The surface covered by this nanobody is a patch of strands and loops on an S1 motif domain-containing protein from Spiroplasma. The strands present a leucine, a histidine and a lysine, while the loops add aromatic, aliphatic, polar and charged side chains. All structures here are models, and every effect on binding is calculated rather than measured.

Target sequence: MGTIVNITITKIVDFGAFCDAEIDGKIYKGLIHISEIADAYVTNVADYVTVGQQMDGYVISVDESKDQAKLSLKRVSQ

Starting nanobody: QVQLQESGGGLVQAGGSLRLSCAASGRTFSTYLMGWYRQAPGKEREFVATINLSGRTKYADSVKGRFTISRDNAKNTVYLQMNSLKPEDTAVYYCAAAAPFDEYSIDLGIGEVDYWGQGTQVTVSS

The two are predicted to dock like this:
Amino acid sequence: MGTIVNITITKIVDFGAFCDAEIDGKIYKGLIHISEIADAYVTNVADYVTVGQQMDGYVISVDESKDQAKLSLKRVSQ
Amino acid sequence: QVQLQESGGGLVQAGGSLRLSCAASGRTFSTYLMGWYRQAPGKEREFVATINLSGRTKYADSVKGRFTISRDNAKNTVYLQMNSLKPEDTAVYYCAAAAPFDEYSIDLGIGEVDYWGQGTQVTVSS
């Protein structure tokens, strides 16, 4: 995919954050893995995002059969 | 980025055993769902085994009771112990890693894999 989309953070977990991602007019369940939050070594996801926060996300991949997408925060500015 | 490097493949006679290792680079190994796939010539890549973040496992029916997946988060390594090998186990074996969409999931679909290893050949002679 490789596009930048609007996302809304919905849940924070130890391995990352879940979000709603709007991709081509459709809402996907998104995951931002902890390794994709920042270039720095991230130990606490909540230091970087908050539930309800709206922001840009870089689309890494999309699974159309499950309406799921994997996203990155660190790749948005690259 | 995670890089995966398999080792331990080779030629073994039917009934024999092999142990595959997959070393992962990167500092977040413990946050990935890990697994093994295999691909024989002319066939689709097929699921073998997964192990989730808490150590729960799932196996393909064709390998249950013969193969055991395990992980060592301190060594950033996942293993596949293969016992009672059969000629139909002949394939290139691939290590796989995925960011999980569910804290409890042990399912690792081929389309959910984020990182693949380069593969290691296992050949079982009759």

Residues are numbered sequentially along each chain, not by an antibody scheme, and every change is made in the binder.

In the starting design, CDR1 places R27 against target Y41, T31 against target F15 and I34, and Y32 against target H33. L53 of CDR2 and P100 and E103 of CDR3 also gather around target F15. Elsewhere in CDR3, F101 lies across target L31, Q68, A69 and K70, while A99, E112 and D114 make polar contacts with that same lysine.

The first variant combines Y32T in CDR1 with D114E in CDR3 and is a poorer predicted binder than the start. Y32 had rested on target H33 and hydrogen-bonded to target S35, while D114 formed a salt bridge with target K70. The variant cannot be placed reliably on the target, so its contacts are unknown. Either removing the ring or lengthening the acid could be responsible. The starting design remains the current lead.

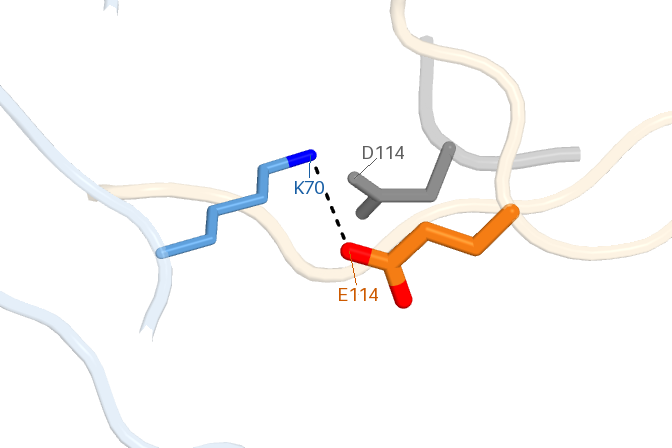
D114E beside target K70, with the old side chain in gray, the new one in orange and the target in blue. Dashes in these pictures mark polar contacts in a single prediction; the discussion ignores those that don't recur across predictions.

With T31H in CDR1 and S54R in CDR2, the modelled interaction gets stronger. H31 gives up a side-chain hydrogen bond to target H33 but keeps the backbone one, and it still lies against target F15 and I34. S54 had no stable partner, whereas the longer, positive R54 forms a salt bridge with target D14. Binder A99 also settles against target K70, and binder E103 comes near the like charge of target D14. The salt bridge is a plausible contributor, although the two changes are not separated here. Both are carried forward.

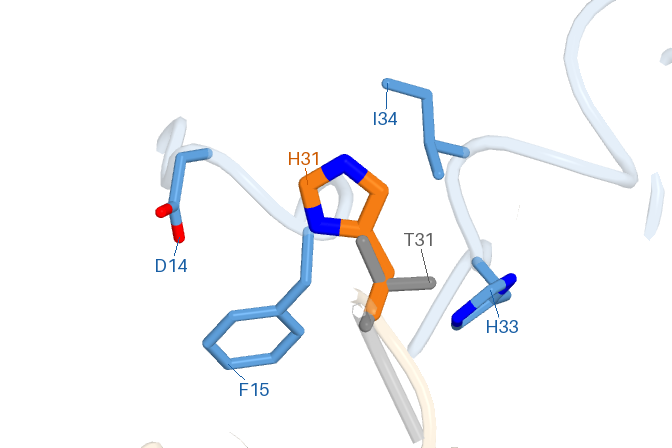
T31H with target D14, F15, H33 and I34.

Next comes Y32F, and its predicted effect is positive. The ring stays on target H33, while the hydrogen bond to target S35 disappears with the hydroxyl. A polar group must shed water to enter an interface, and this bond may not have repaid that cost. F32 joins the current lead.

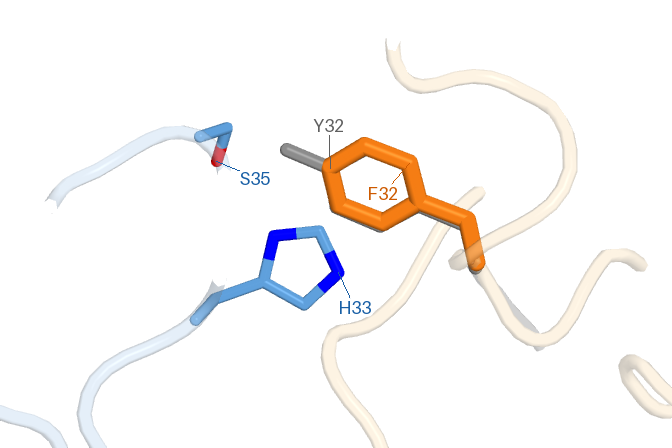
Y32F next to target H33 and S35.

Pairing F32W with R54G leaves predicted binding about the same. Tryptophan maintains the contact with target H33, glycine gives up the salt bridge to target D14, and binder A99 loses its backbone hydrogen bond to target K70. Both changes may be nearly neutral, or a gain from one may cancel a loss from the other. Neither is kept.

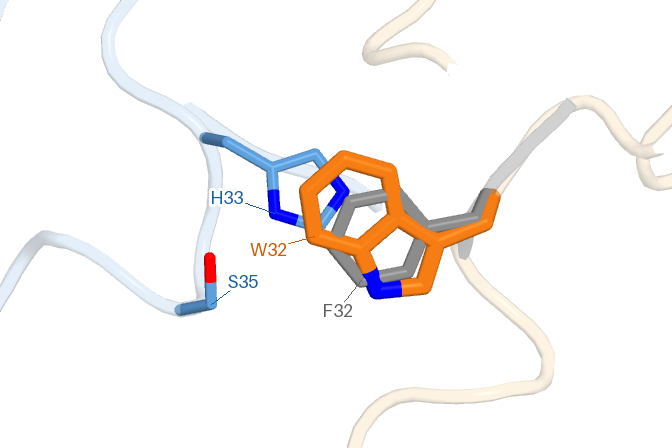
F32W next to target H33 and S35.

R54W on its own gives a poorer predicted binder. The salt bridge to target D14 is exchanged for contact with target F15. Binder E103 gains a salt bridge to target K11 and touches target V13, while A99 loses its backbone bond to target K70. The bulky ring may shift the neighbouring CDR3, and the new contacts apparently do not make up for the old. R54 stays.

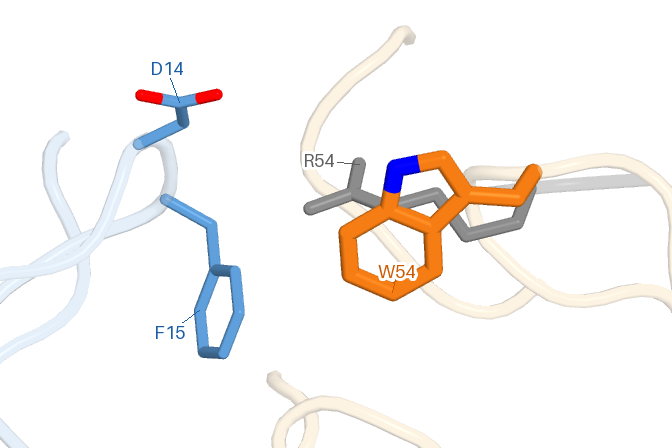
R54W with target D14 and F15.

When H31I is introduced, the modelled interaction gets much weaker. Histidine had lain against target F15 and I34, with a backbone hydrogen bond to target H33. Isoleucine might seem suited to those hydrophobic neighbours, but the variant has no dependable bound arrangement to inspect. Since threonine and histidine are both accommodated, the site may prefer a side chain with some polarity. The current lead keeps H31.

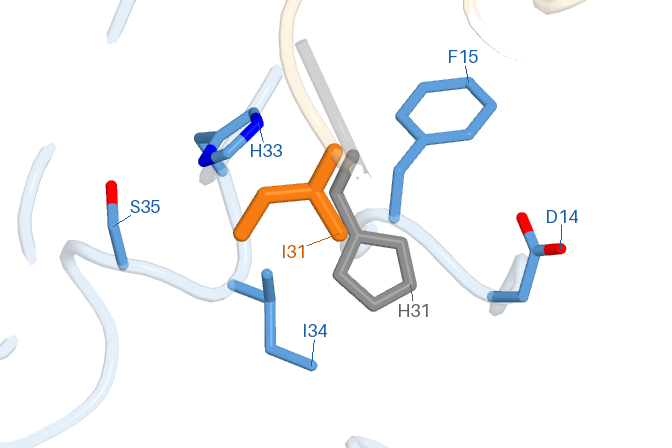
H31I among target D14, F15, H33, I34 and S35.

For F32L, the predicted effect is strongly negative. Leucine still touches target H33, so the contacts alone do not explain the drop. A reasonable inference is that a flat aromatic ring fits against the histidine in a way that a branched aliphatic group cannot, however hydrophobic it is. F32 is retained.

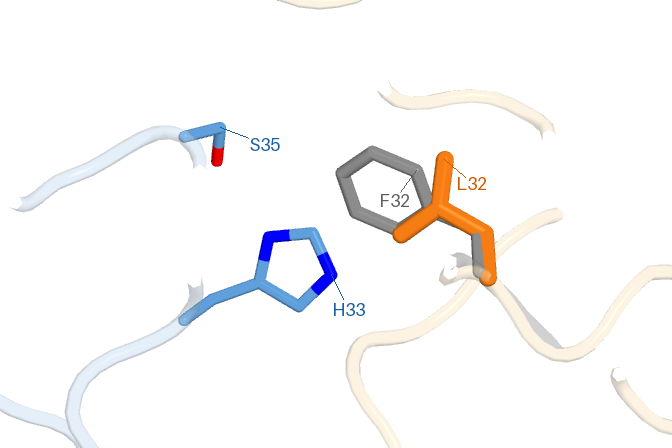
F32L beside target H33 and S35.

The variant carrying L33K in CDR1 and G111H in CDR3 is a better predicted binder. Neither position has a lasting contact with the target, before or after. Binder E112 loses both its unfavorable proximity to target D63 and its salbridge partner, target K66. These opposing shifts offer no clear explanation, and the benefit may come indirectly through loop shape. Both changes enter the current lead, with no way to divide the credit.

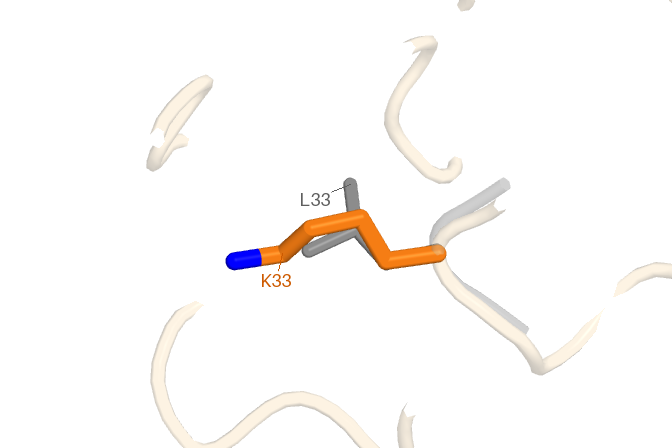
L33K in the binder, with no target residue near enough to be drawn.

F32Q makes the modelled interaction much weaker. In the current lead, F32 rests against both H33 and S35 of the target. Glutamine retains only the histidine contact, and binder A99 loses its packing and backbone bond with target K70. Together with the leucine result, this suggests that a ring at position 32 helps seat the binder. The change is dropped.

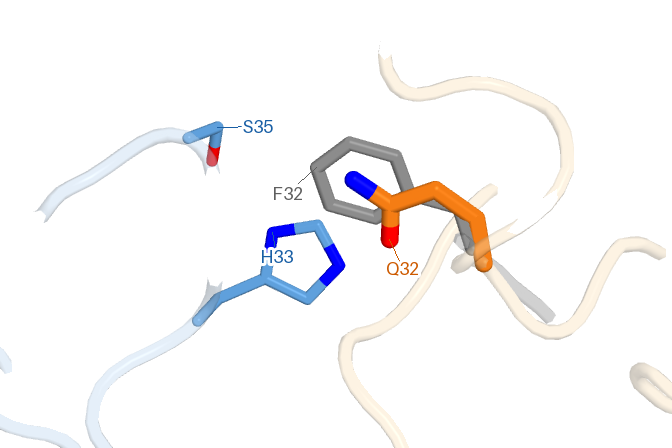
F32Q beside target H33 and S35.

Combining H31I with A99P in CDR3 has a large negative predicted effect. H31 had engaged target F15, H33 and I34, and A99 had fitted against target H33 and K70, with a backbone bond to the lysine. No trustworthy placement emerges for the variant. H31I was already damaging alone, so this result says little about the proline. The current lead is unchanged.

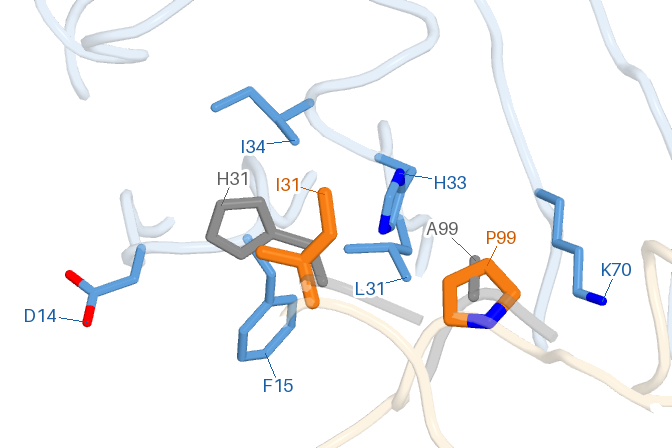
H31I and A99P with target D14, F15, L31, H33, I34 and K70.

H31R together with F32L yields a far poorer predicted binder. Arginine preserves the contacts of histidine and adds a hydrogen bond to the backbone of target D14. Leucine stays on target H33 but no longer reaches target S35. Given its earlier result alone, F32L is the likelier cause, and the value of R31 remains open. Neither change is adopted.

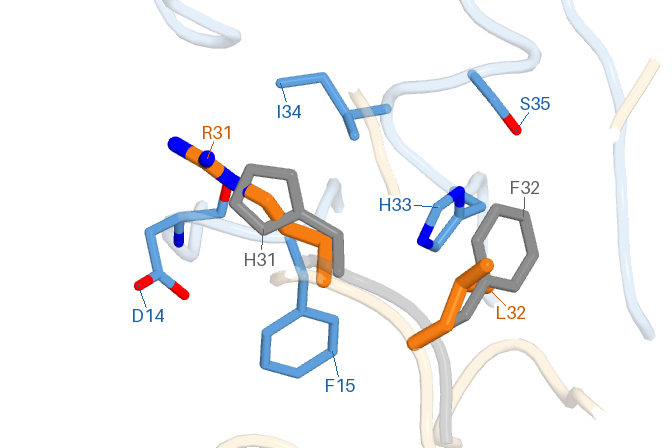
H31R and F32L with target D14, F15, H33, I34 and S35.

With P100E in CDR3, the modelled interaction weakens sharply. Proline had sat against target F15, whereas glutamate only grazes target F15 and L31. A carboxylate is a poor match for these nonpolar side chains, and removing proline may also loosen the loop. P100 stays in place.

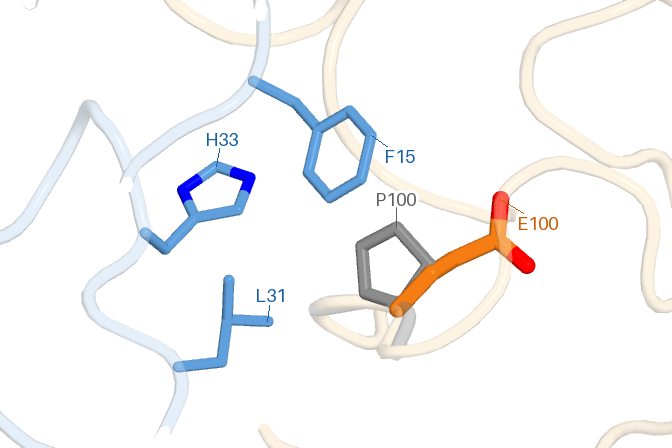
P100E near target F15, L31 and H33.

A99P, now tested alone, gives a much poorer predicted binder. Proline still contacts target H33 and K70, but the backbone hydrogen bond to the lysine is gone, and binder F101 loses a contact with target G30. That bond also vanished in the F32W and R54G variant without a net penalty, so its loss is probably not the whole story. Proline lacks an amide hydrogen and restricts backbone angles, which may distort this stretch of CDR3. Alanine is kept.

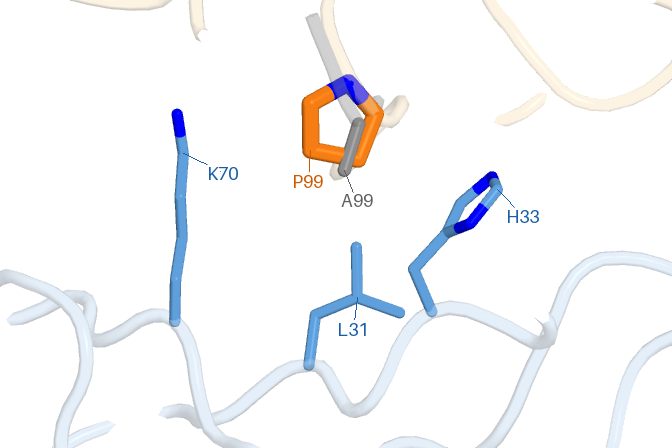
A99P with target L31, H33 and K70.

The predicted effect of E103N, also in CDR3, is negative. Glutamate had leaned on target F15 while lying close to the like charge of target D14. The shorter, neutral asparagine removes that repulsion but only brushes target F15, and binder F101 loses contact with target G30 and A69. Looser packing along the loop may outweigh the electrostatic relief. E103 remains.

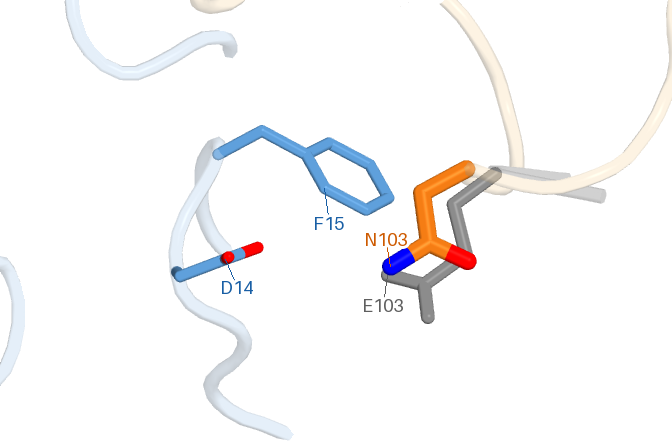
E103N near target D14 and F15.

Further along CDR3, I106A produces a better predicted binder. Neither isoleucine nor alanine touches the target consistently. Binder E112 regains its salt bridge with target K66, E103 leaves both target D14 and F15, and F101 loses its contact with target G30. The smaller side chain may let the loop settle with better charge pairing, at some cost in packing. A106 is carried forward.

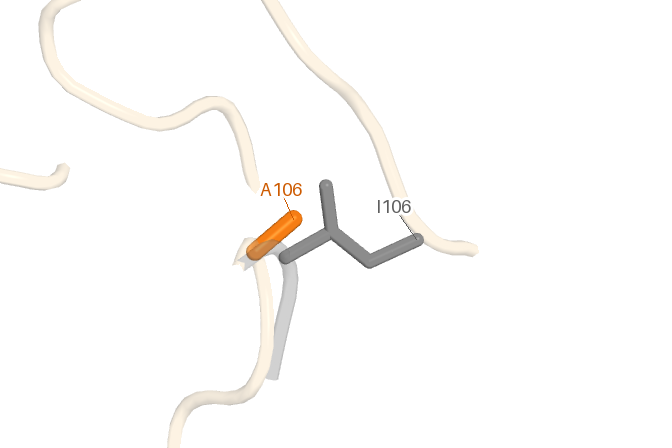
I106A in the binder, with no target residue close enough to be shown.

With F32Y and P100K together, the modelled interaction becomes far weaker. F32 had covered target H33 and S35, and P100 had met target F15, but the variant's position is too uncertain to assign new contacts. Tyrosine was already less favorable than phenylalanine, and lysine, like glutamate before it, puts a flexible, charged side chain in place of proline. Both may contribute, and neither is kept.

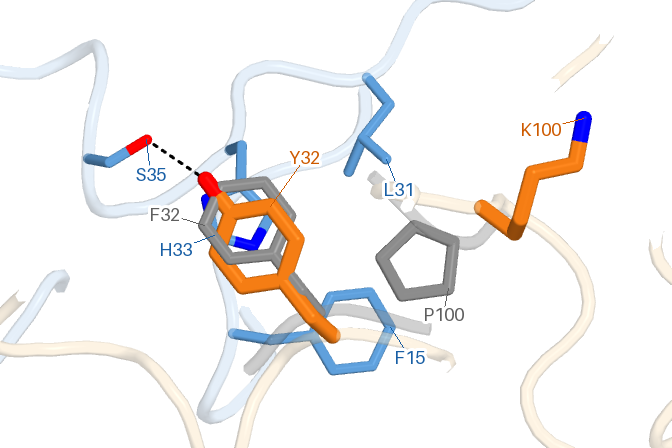
F32Y and P100K with target F15, L31, H33 and S35.

The best design overall carries T31H, Y32F, L33K, S54R, I106A and G111H. It is a far better predicted binder than the start, and its interface is modelled with confidence.

Final sequence: QVQLQESGGGLVQAGGSLRLSCAASGRTFSHFKMGWYRQAPGKEREFVATINLRGRTKYADSVKGRFTISRDNAKNTVYLQMNSLKPEDTAVYYCAAAAPFDEYSADLGIHEVDYWGQGTQVTVSS

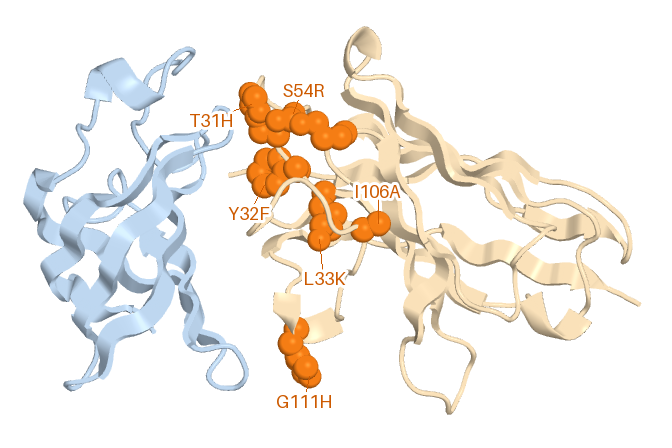
The whole final complex, with the target in pale blue, the binder in pale orange and the side chains that differ from the start as orange spheres.

Against this target, the predictions favor a binder that fits closely around target F15 and H33. In CDR1, that means histidine at position 31 and an aromatic ring at 32, with phenylalanine preferred to tyrosine. In CDR3, it means alanine at 99, its backbone bonded to target K70, and proline at 100 against target F15. Binder R27, L53 and F101 supply further packing, though they are never varied.

Around this core, the favored design pairs opposite charges: R54 with target D14, E112 with target K66, and D114 with target K70, although the worth of each bridge is not isolated. Away from direct contact, the predictions favor alanine at 106, and K33 and H111 as a pair. They disfavor isoleucine at 31, leucine or glutamine at 32, tryptophan at 54, proline at 99, a charged side chain at 100 and, at least while I106 is present, asparagine at 103.